Client: The target is a (2Fe-2S) ferredoxin domain-containing protein from Bacteroidota.

Target sequence: MGTEKIPIVICLGSSCFSRGNRETLEVIKSYLKTKKIEDKVVFKGQLCTESCNKGPVIWINNQKFEAVTQNNVVSILNQALKSIL

Starting minibinder: GPPQEFENMDFMEEMLELEEKSLKKIAKRLKKAKEKKRSGGRSYKELFLEVVASDPELQKKFPKVVKNREVLEAMGDDMDKHDDDIDKVVEALQ

Structure prediction before any mutation:
Amino acid sequence: MGTEKIPIVICLGSSCFSRGNRETLEVIKSYLKTKKIEDKVVFKGQLCTESCNKGPVIWINNQKFEAVTQNNVVSILNQALKSIL
Amino acid sequence: GPPQEFENMDFMEEMLELEEKSLKKIAKRLKKAKEKKRSGGRSYKELFLEVVASDPELQKKFPKVVKNREVLEAMGDDMDKHDDDIDKVVEALQ
Repeated sequence: MGTEKIPIVICLGSSCFSRGNRETLEVIKSYLKTKKIEDKVVFKGQLCTESCNKGPVIWINNQKFEAVTQNNVVSILNQALKSIL
Repeated sequence: GPPQEFENMDFMEEMLELEEKSLKKIAKRLKKAKEKKRSGGRSYKELFLEVVASDPELQKKFPKVVKNREVLEAMGDDMDKHDDDIDKVVEALQ
């Protein structure tokens, strides 16, 4: 029943930092712990992004989500990670 | 692929926390320079690297990030690439 891990990539760059990605990372970490799915995801960061000016940007399961904030990230995670919840 | 450190969530959290605390210290330095009317002209990368090298509190709190010269250089380069966004952060901290 699904042994593959879902990749989550977050932008660590200064532009996404200025738009609140540190707070968003904290929410993601708490979400993964609370849902007990840390072992079902592969979490990665990167500094150089192609979409820095549309940030903050997060990729979940190879799907790009733009304008991600601490206010909408849980809804995005619920949608994108539904198969492993 | 990204560096191995960028697959470690604790390391990534420390990077972002170091950036936040360094920018607070940079904002204080730039505010004092305005009050004295001189000492401008340095890039955010130069200010960032100097703050990290001269501040024992940051070095003690974030030893893994501070010891990683490649990561510090990349953070500084990225600050300079997006200096207009960093300007807004610094101004908000003043």

Consultant: All structures and outcomes here are computed predictions, untested by experiment.

Client: What does Glu5→Thr/Met9→Pro do to the binder? Glu5 has no stable contact, while Met9 lies against the target's Lys29 and Phe43.

Consultant: The variant ranks higher and becomes the working design. Pro9 keeps both contacts, Thr5 meets target Gln46, and binder Gln4 gains a backbone hydrogen bond to target Leu47. Proline may steady the start of the first helix, though either mutation could be responsible.

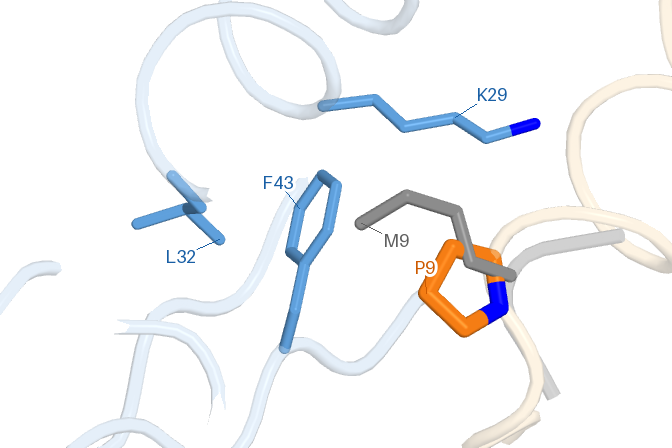
Met9→Pro near target Lys29, Leu32 and Phe43, with the old side chain gray, the new one orange and target residues blue. These views use one predicted model apiece and draw its polar contacts as dashes; the discussion ignores those that don't recur across predictions.

Client: And Gln4→Glu/Asp10→Gly? Gln4 makes that backbone bond, and Asp10 forms a salt bridge with target Lys29.

Consultant: This is expected to hurt badly. No reliable bound arrangement emerges. Glycine removes a charge partner and may loosen the helix, but its effect cannot be separated from that of Glu4.

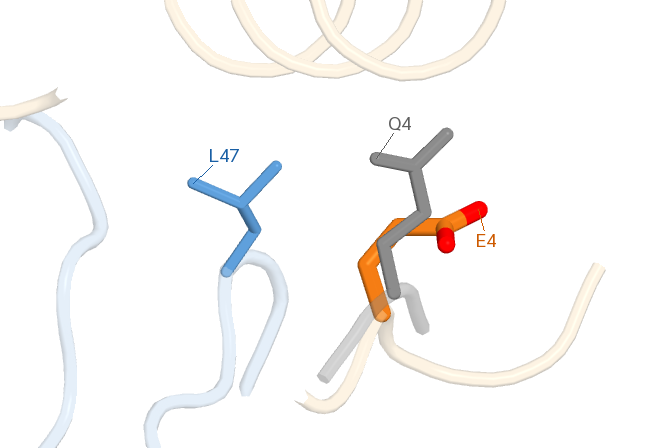
Gln4→Glu beside target Leu47.

Client: What about Glu7→Tyr/Glu19→Lys? Glu7 touches target Lys44; Glu19 hydrogen-bonds to target Ser14 and rests against target Phe17.

Consultant: The pair is predicted to boost binding greatly and is carried forward. Tyr7 contacts target Leu12 and takes over the backbone bond to target Gly45 from binder Phe6, which now lies against target Val9, Lys44 and Gln46. Lys19 keeps the old contacts and adds a hydrogen bond to the backbone of target Leu12, something lysine can donate and charged glutamate cannot. Both the rearranged loop and the new donor may contribute.

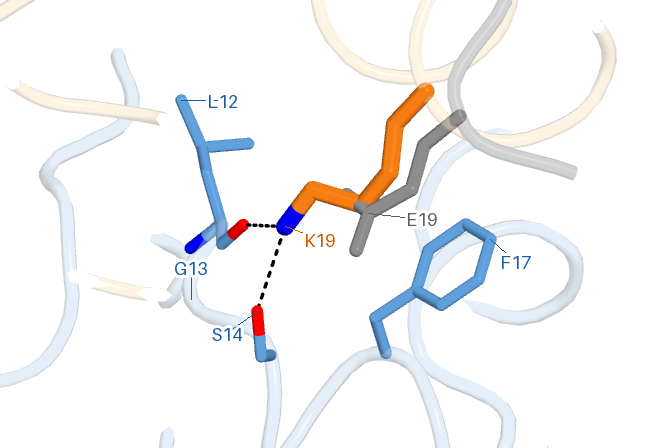
Glu19→Lys among target Leu12, Gly13, Ser14 and Phe17.

Client: How does Pro3→Val/Ser54→Glu fare? Neither original residue consistently touches the target.

Consultant: It ranks about level, so the working design stays. The replacements make no lasting contact either, which probably explains why.

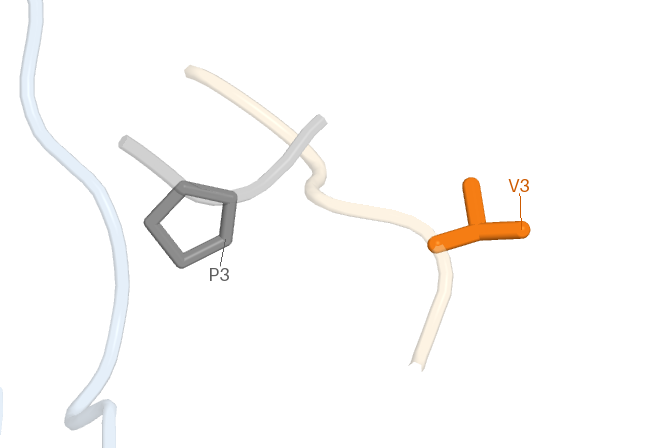
Pro3→Val, with the old binder overlaid on the new pose and no target residue close enough to draw.

Client: Take Leu23→Trp/Asp85→Met. Leu23 sits against target Phe17, and Asp85 hydrogen-bonds to target Ser15.

Consultant: It underperforms severely in silico. Trp23 contacts target Ser14 instead of Phe17, while Met85 only grazes target Ser15 and Ser18. The large ring may fit poorly, and methionine cannot replace aspartate's hydrogen bond.

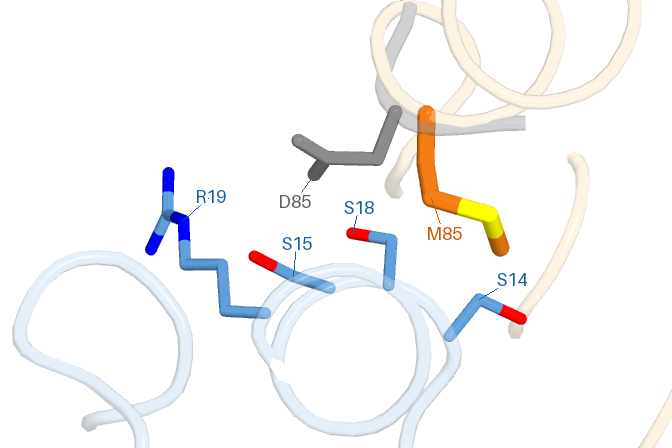
Asp85→Met near target Ser14, Ser15, Ser18 and Arg19.

Client: What happens with Glu20→Tyr/Met79→Lys? Glu20 touches target Phe17 and pairs with target Arg22; Met79 just brushes target Ser14.

Consultant: The variant ranks far lower, with no dependable placement on the target. Tyrosine might crowd the site, or lysine might disturb the binder's own packing.

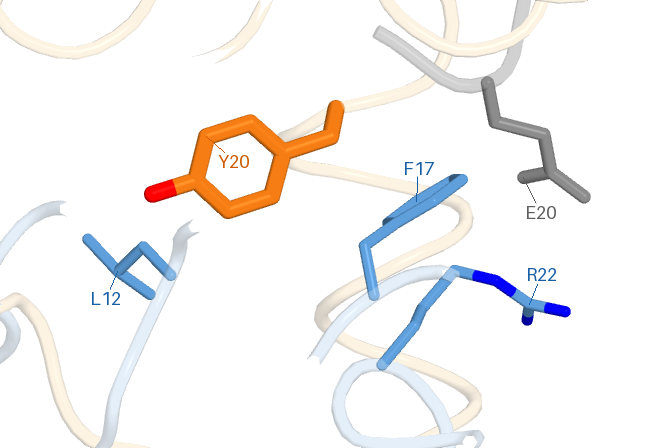
Glu20→Tyr overlaid on the earlier design's pose, near target Leu12, Phe17 and Arg22.

Client: And Glu17→Asp/Glu20→Met? Binder Glu17 has no regular partner, and Glu20 has those contacts with target Phe17 and Arg22.

Consultant: These mutations are expected to help, and both join the working design. Asp17 takes over the salt bridge to target Arg22, while Met20 lies against target Phe17 and Arg22. Binder Leu16 also reaches that phenylalanine. The likely benefit is a division of labor, with one side chain supplying charge and another covering the aromatic ring.

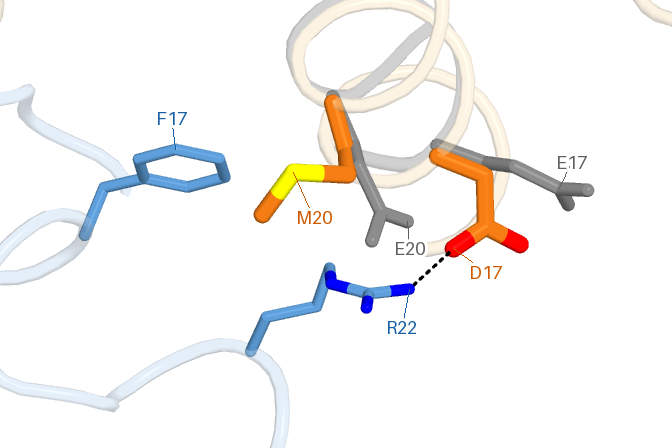
Glu17→Asp/Glu20→Met beside target Phe17 and Arg22.

Client: What of Tyr7→Glu/Lys19→Met? Tyr7 engages target Leu12 and Gly45; Lys19 hydrogen-bonds to target Ser14 and touches target Phe17.

Consultant: Binding is predicted to diminish sharply. The loop reverts, with Glu7 against target Lys44 and binder Phe6 bonded to target Gly45. Met19 keeps the packing but loses the hydrogen bond. Either change could matter.

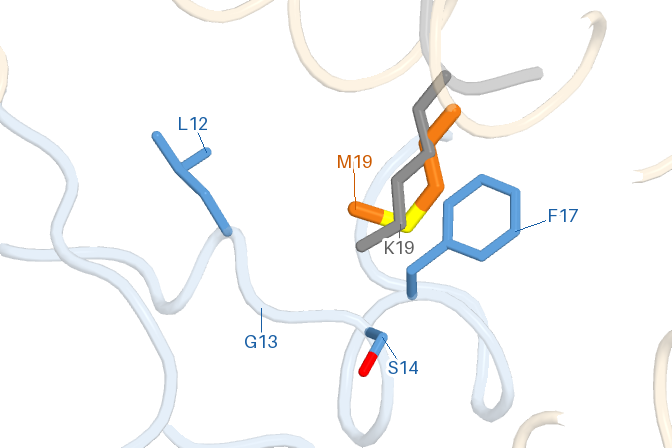
Lys19→Met among target Leu12, Gly13, Ser14 and Phe17.

Client: How about Lys19→Leu/Ala74→Lys? Lys19 meets target Ser14 and Phe17, and Ala74 scarcely reaches target Leu47.

Consultant: That ranks lower. Leu19 retains only target Phe17, and Lys74 remains peripheral. Losing the bond to target Ser14 seems the likelier cause.

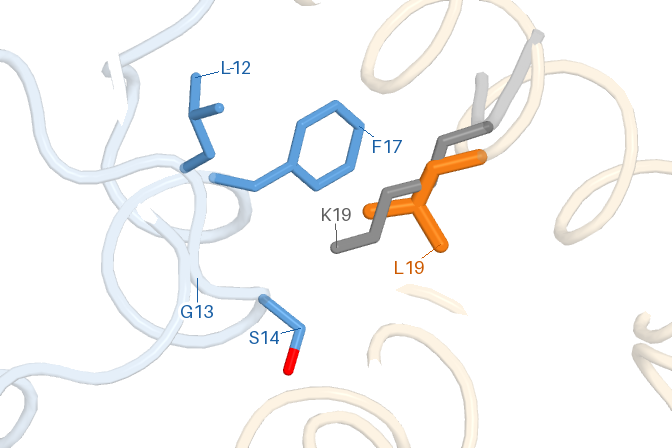
Lys19→Leu near target Leu12, Gly13, Ser14 and Phe17.

Client: Consider Met15→His/Met20→Gln. Met15 touches target Leu12, and Met20 covers target Phe17 and Arg22.

Consultant: In silico, it underperforms. His15 keeps target Leu12 and adds target Leu47, while Gln20 holds target Phe17 but loses Arg22. More polar side chains probably suit these greasy surfaces less well, even where contact survives.

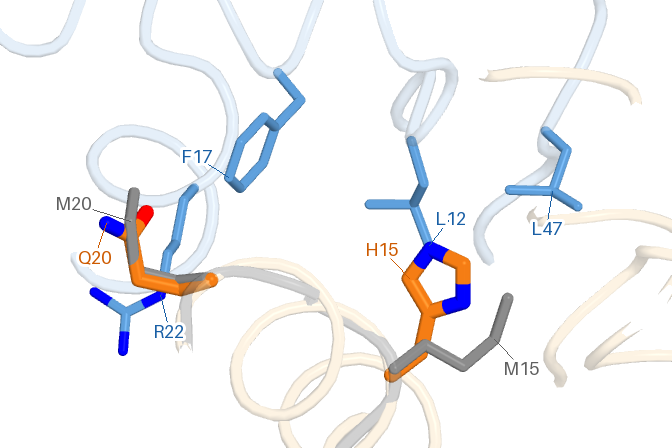
Met15→His/Met20→Gln with target Leu12, Phe17, Arg22 and Leu47.

Client: And Lys19→Met/Ser22→Ala? Lys19 contacts target Ser14 and Phe17, whereas binder Ser22 has no persistent target partner.

Consultant: This is expected to hurt. Met19 touches both target residues without hydrogen bonding, and Ala22 gains no contact. The pattern suggests that packing alone is insufficient at position 19. The milder loss than with Tyr7→Glu/Lys19→Met also hints that Tyr7 matters.

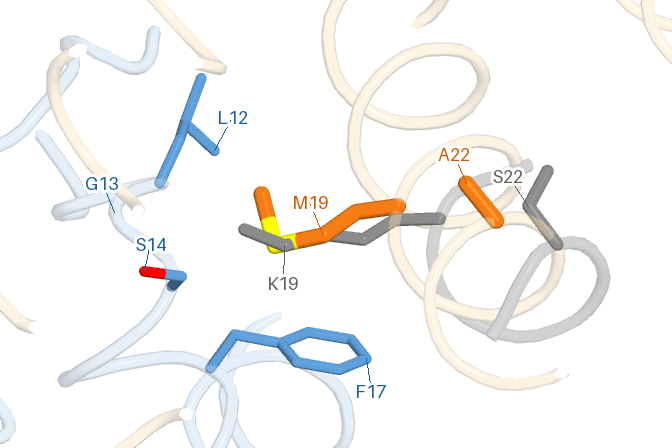
Lys19→Met/Ser22→Ala with target Leu12, Gly13, Ser14 and Phe17.

Client: What does Pro9→Phe/Leu16→Met do? Pro9 rests on target Phe43, and Leu16 sits among target Leu12, Phe17 and Arg22.

Consultant: Predicted binding is essentially unchanged, and the working design stands. Met16 keeps the same neighbors, and Phe9 adds target Leu25 and Lys29. Both positions appear to tolerate another nonpolar residue, but the extra contact brings no evident gain.

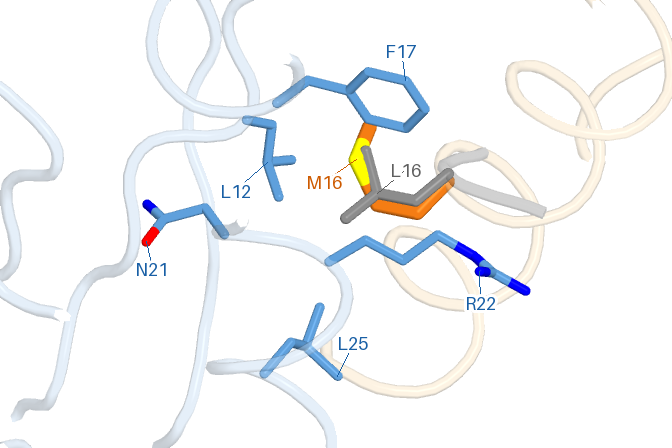
Leu16→Met near target Leu12, Phe17, Arg22 and Leu25.

Client: What about Gln4→Ser/Asp78→Phe? Gln4 now only skims target Gln46 and Thr49. Asp78 lies against target Gly13 and hydrogen-bonds to both the backbone and side chain of target Ser14.

Consultant: It ranks far lower, and no convincing complex is predicted. Phenylalanine cannot accept those hydrogen bonds and adds considerable bulk, making it the more plausible culprit.

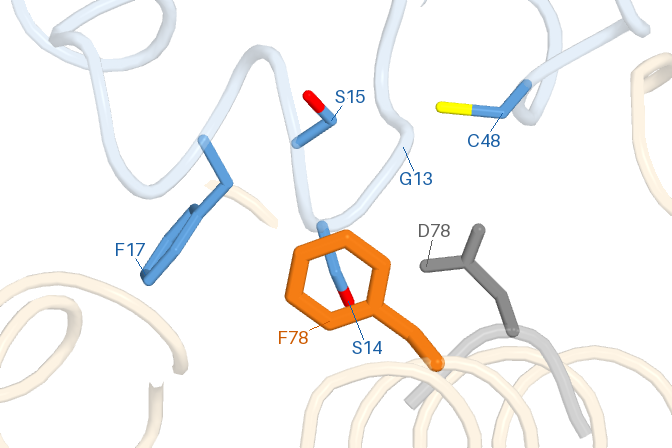
Asp78→Phe overlaid on the earlier design's pose, near target Gly13, Ser14, Ser15 and Cys48.

Client: And Asp17→Glu/Met79→Gly? Asp17 pairs with target Arg22, while Met79 hardly touches target Ser14.

Consultant: The variant is predicted to diminish binding greatly, and its position on the target is uncertain. A longer acid may misalign the salt bridge, or glycine may weaken the helix carrying binder Asp78.

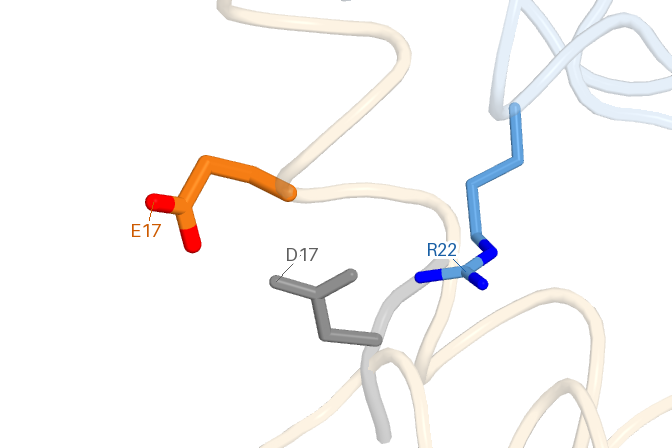
Asp17→Glu overlaid on the earlier design's pose, beside target Arg22.

Client: How does Gln4→Thr/Asp78→Asn compare? Gln4 grazes target Gln46 and Thr49, and Asp78 grips target Ser14.

Consultant: It underperforms heavily in silico, again without a trustworthy pose. Asparagine is close to aspartate in size, so the charged carboxylate may be what matters. However, both variants at position 78 also change Gln4, whose contribution cannot be excluded.

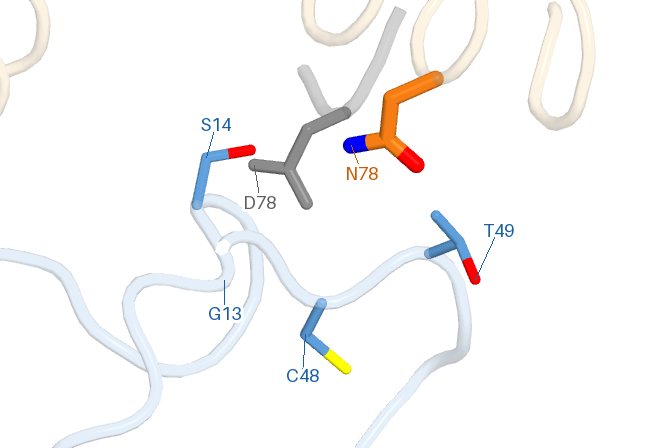
Asp78→Asn near target Gly13, Ser14, Cys48 and Thr49.

Client: Take Leu16→Ser/Asp17→Glu. Leu16 contacts target Leu12, Phe17 and Arg22, and Asp17 bridges to that arginine.

Consultant: The pair ranks lower. Ser16 only brushes target Phe17 and Arg22, and Glu17 has no stable partner, so lost packing and lost charge pairing probably both count. Since Glu17 does less harm in this pairing, Gly79 likely contributed to the earlier, larger drop.

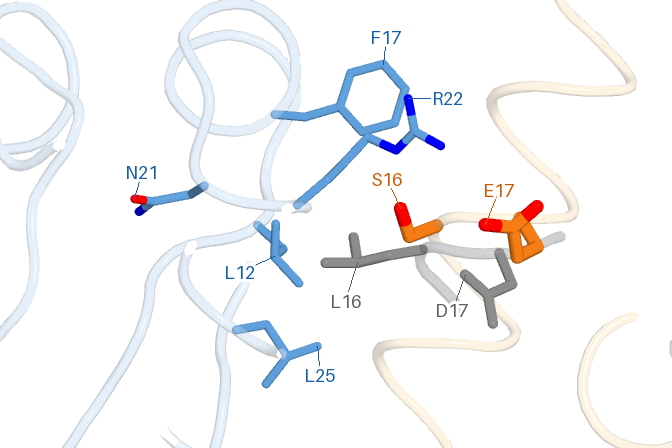
Leu16→Ser/Asp17→Glu near target Leu12, Phe17, Arg22 and Leu25.

Client: What happens with Lys19→Leu/Met79→Phe? Lys19 bonds to target Ser14 and touches target Phe17; Met79 lightly meets the same serine.

Consultant: It is expected to hurt greatly. Leu19 touches both target residues without the hydrogen bond, and Phe79 presses against the serine. The drop exceeds that for Lys19→Leu/Ala74→Lys, which casts suspicion on Phe79, although the contacts do not explain why.

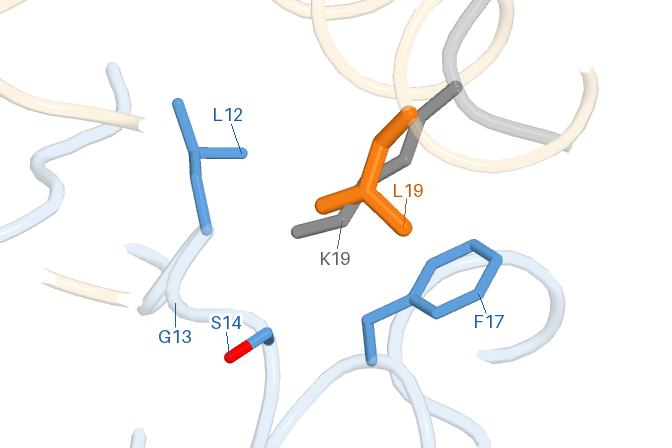
Lys19→Leu beside target Leu12, Gly13, Ser14 and Phe17.

Client: Which design comes out best overall?

Consultant: The one carrying Glu5→Thr/Glu7→Tyr/Met9→Pro/Glu17→Asp/Glu19→Lys/Glu20→Met. It ranks far above the start and has a confidently predicted interface.

Its sequence: GPPQTFYNPDFMEEMLDLKMKSLKKIAKRLKKAKEKKRSGGRSYKELFLEVVASDPELQKKFPKVVKNREVLEAMGDDMDKHDDDIDKVVEALQ

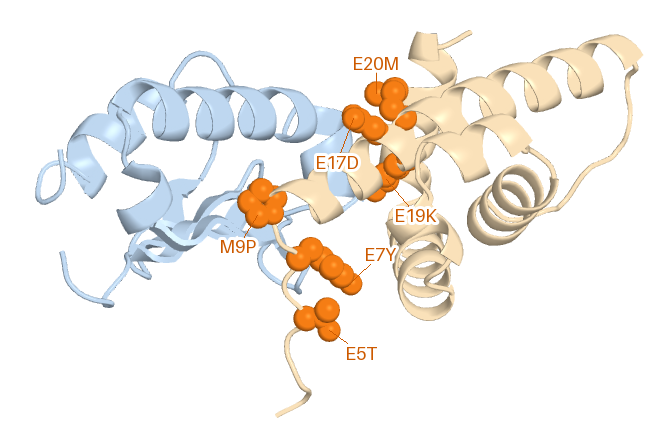
The whole final complex, with the target pale blue, the binder pale orange and side chains that differ from the start as orange spheres.

Client: So what does this target want from a binder?

Consultant: The predictions favor a nonpolar helix face, here Met12, Met15, Leu16, Met20 and Leu23, over the target's Leu12, Phe17 and Phe43. Beside it, they favor an aromatic loop, with binder Phe6 and Tyr7 along the target strand around Gly45 and a backbone hydrogen bond joining the chains. Proline or phenylalanine appears acceptable at binder position 9.

Around that patch, they favor precisely placed polar groups. Target Ser14 is held by a donor, binder Lys19, and a short carboxylate, binder Asp78. Binder Asp17 and Glu13 pair with target Arg22 and Lys29 respectively, and binder Asp85 sits at target Ser15.

On the binder, the predictions argue against nonpolar replacements at 19, small or polar residues at 15 and 16, glutamine at 20, bulky rings at 20 and 23, and replacing the aspartates at 10, 17, 78 or 85. Gln4 and Met79 are also best kept despite their faint contacts, since every variant changing either ranks far lower. Because the mutations come in pairs, each of these preferences remains an inference.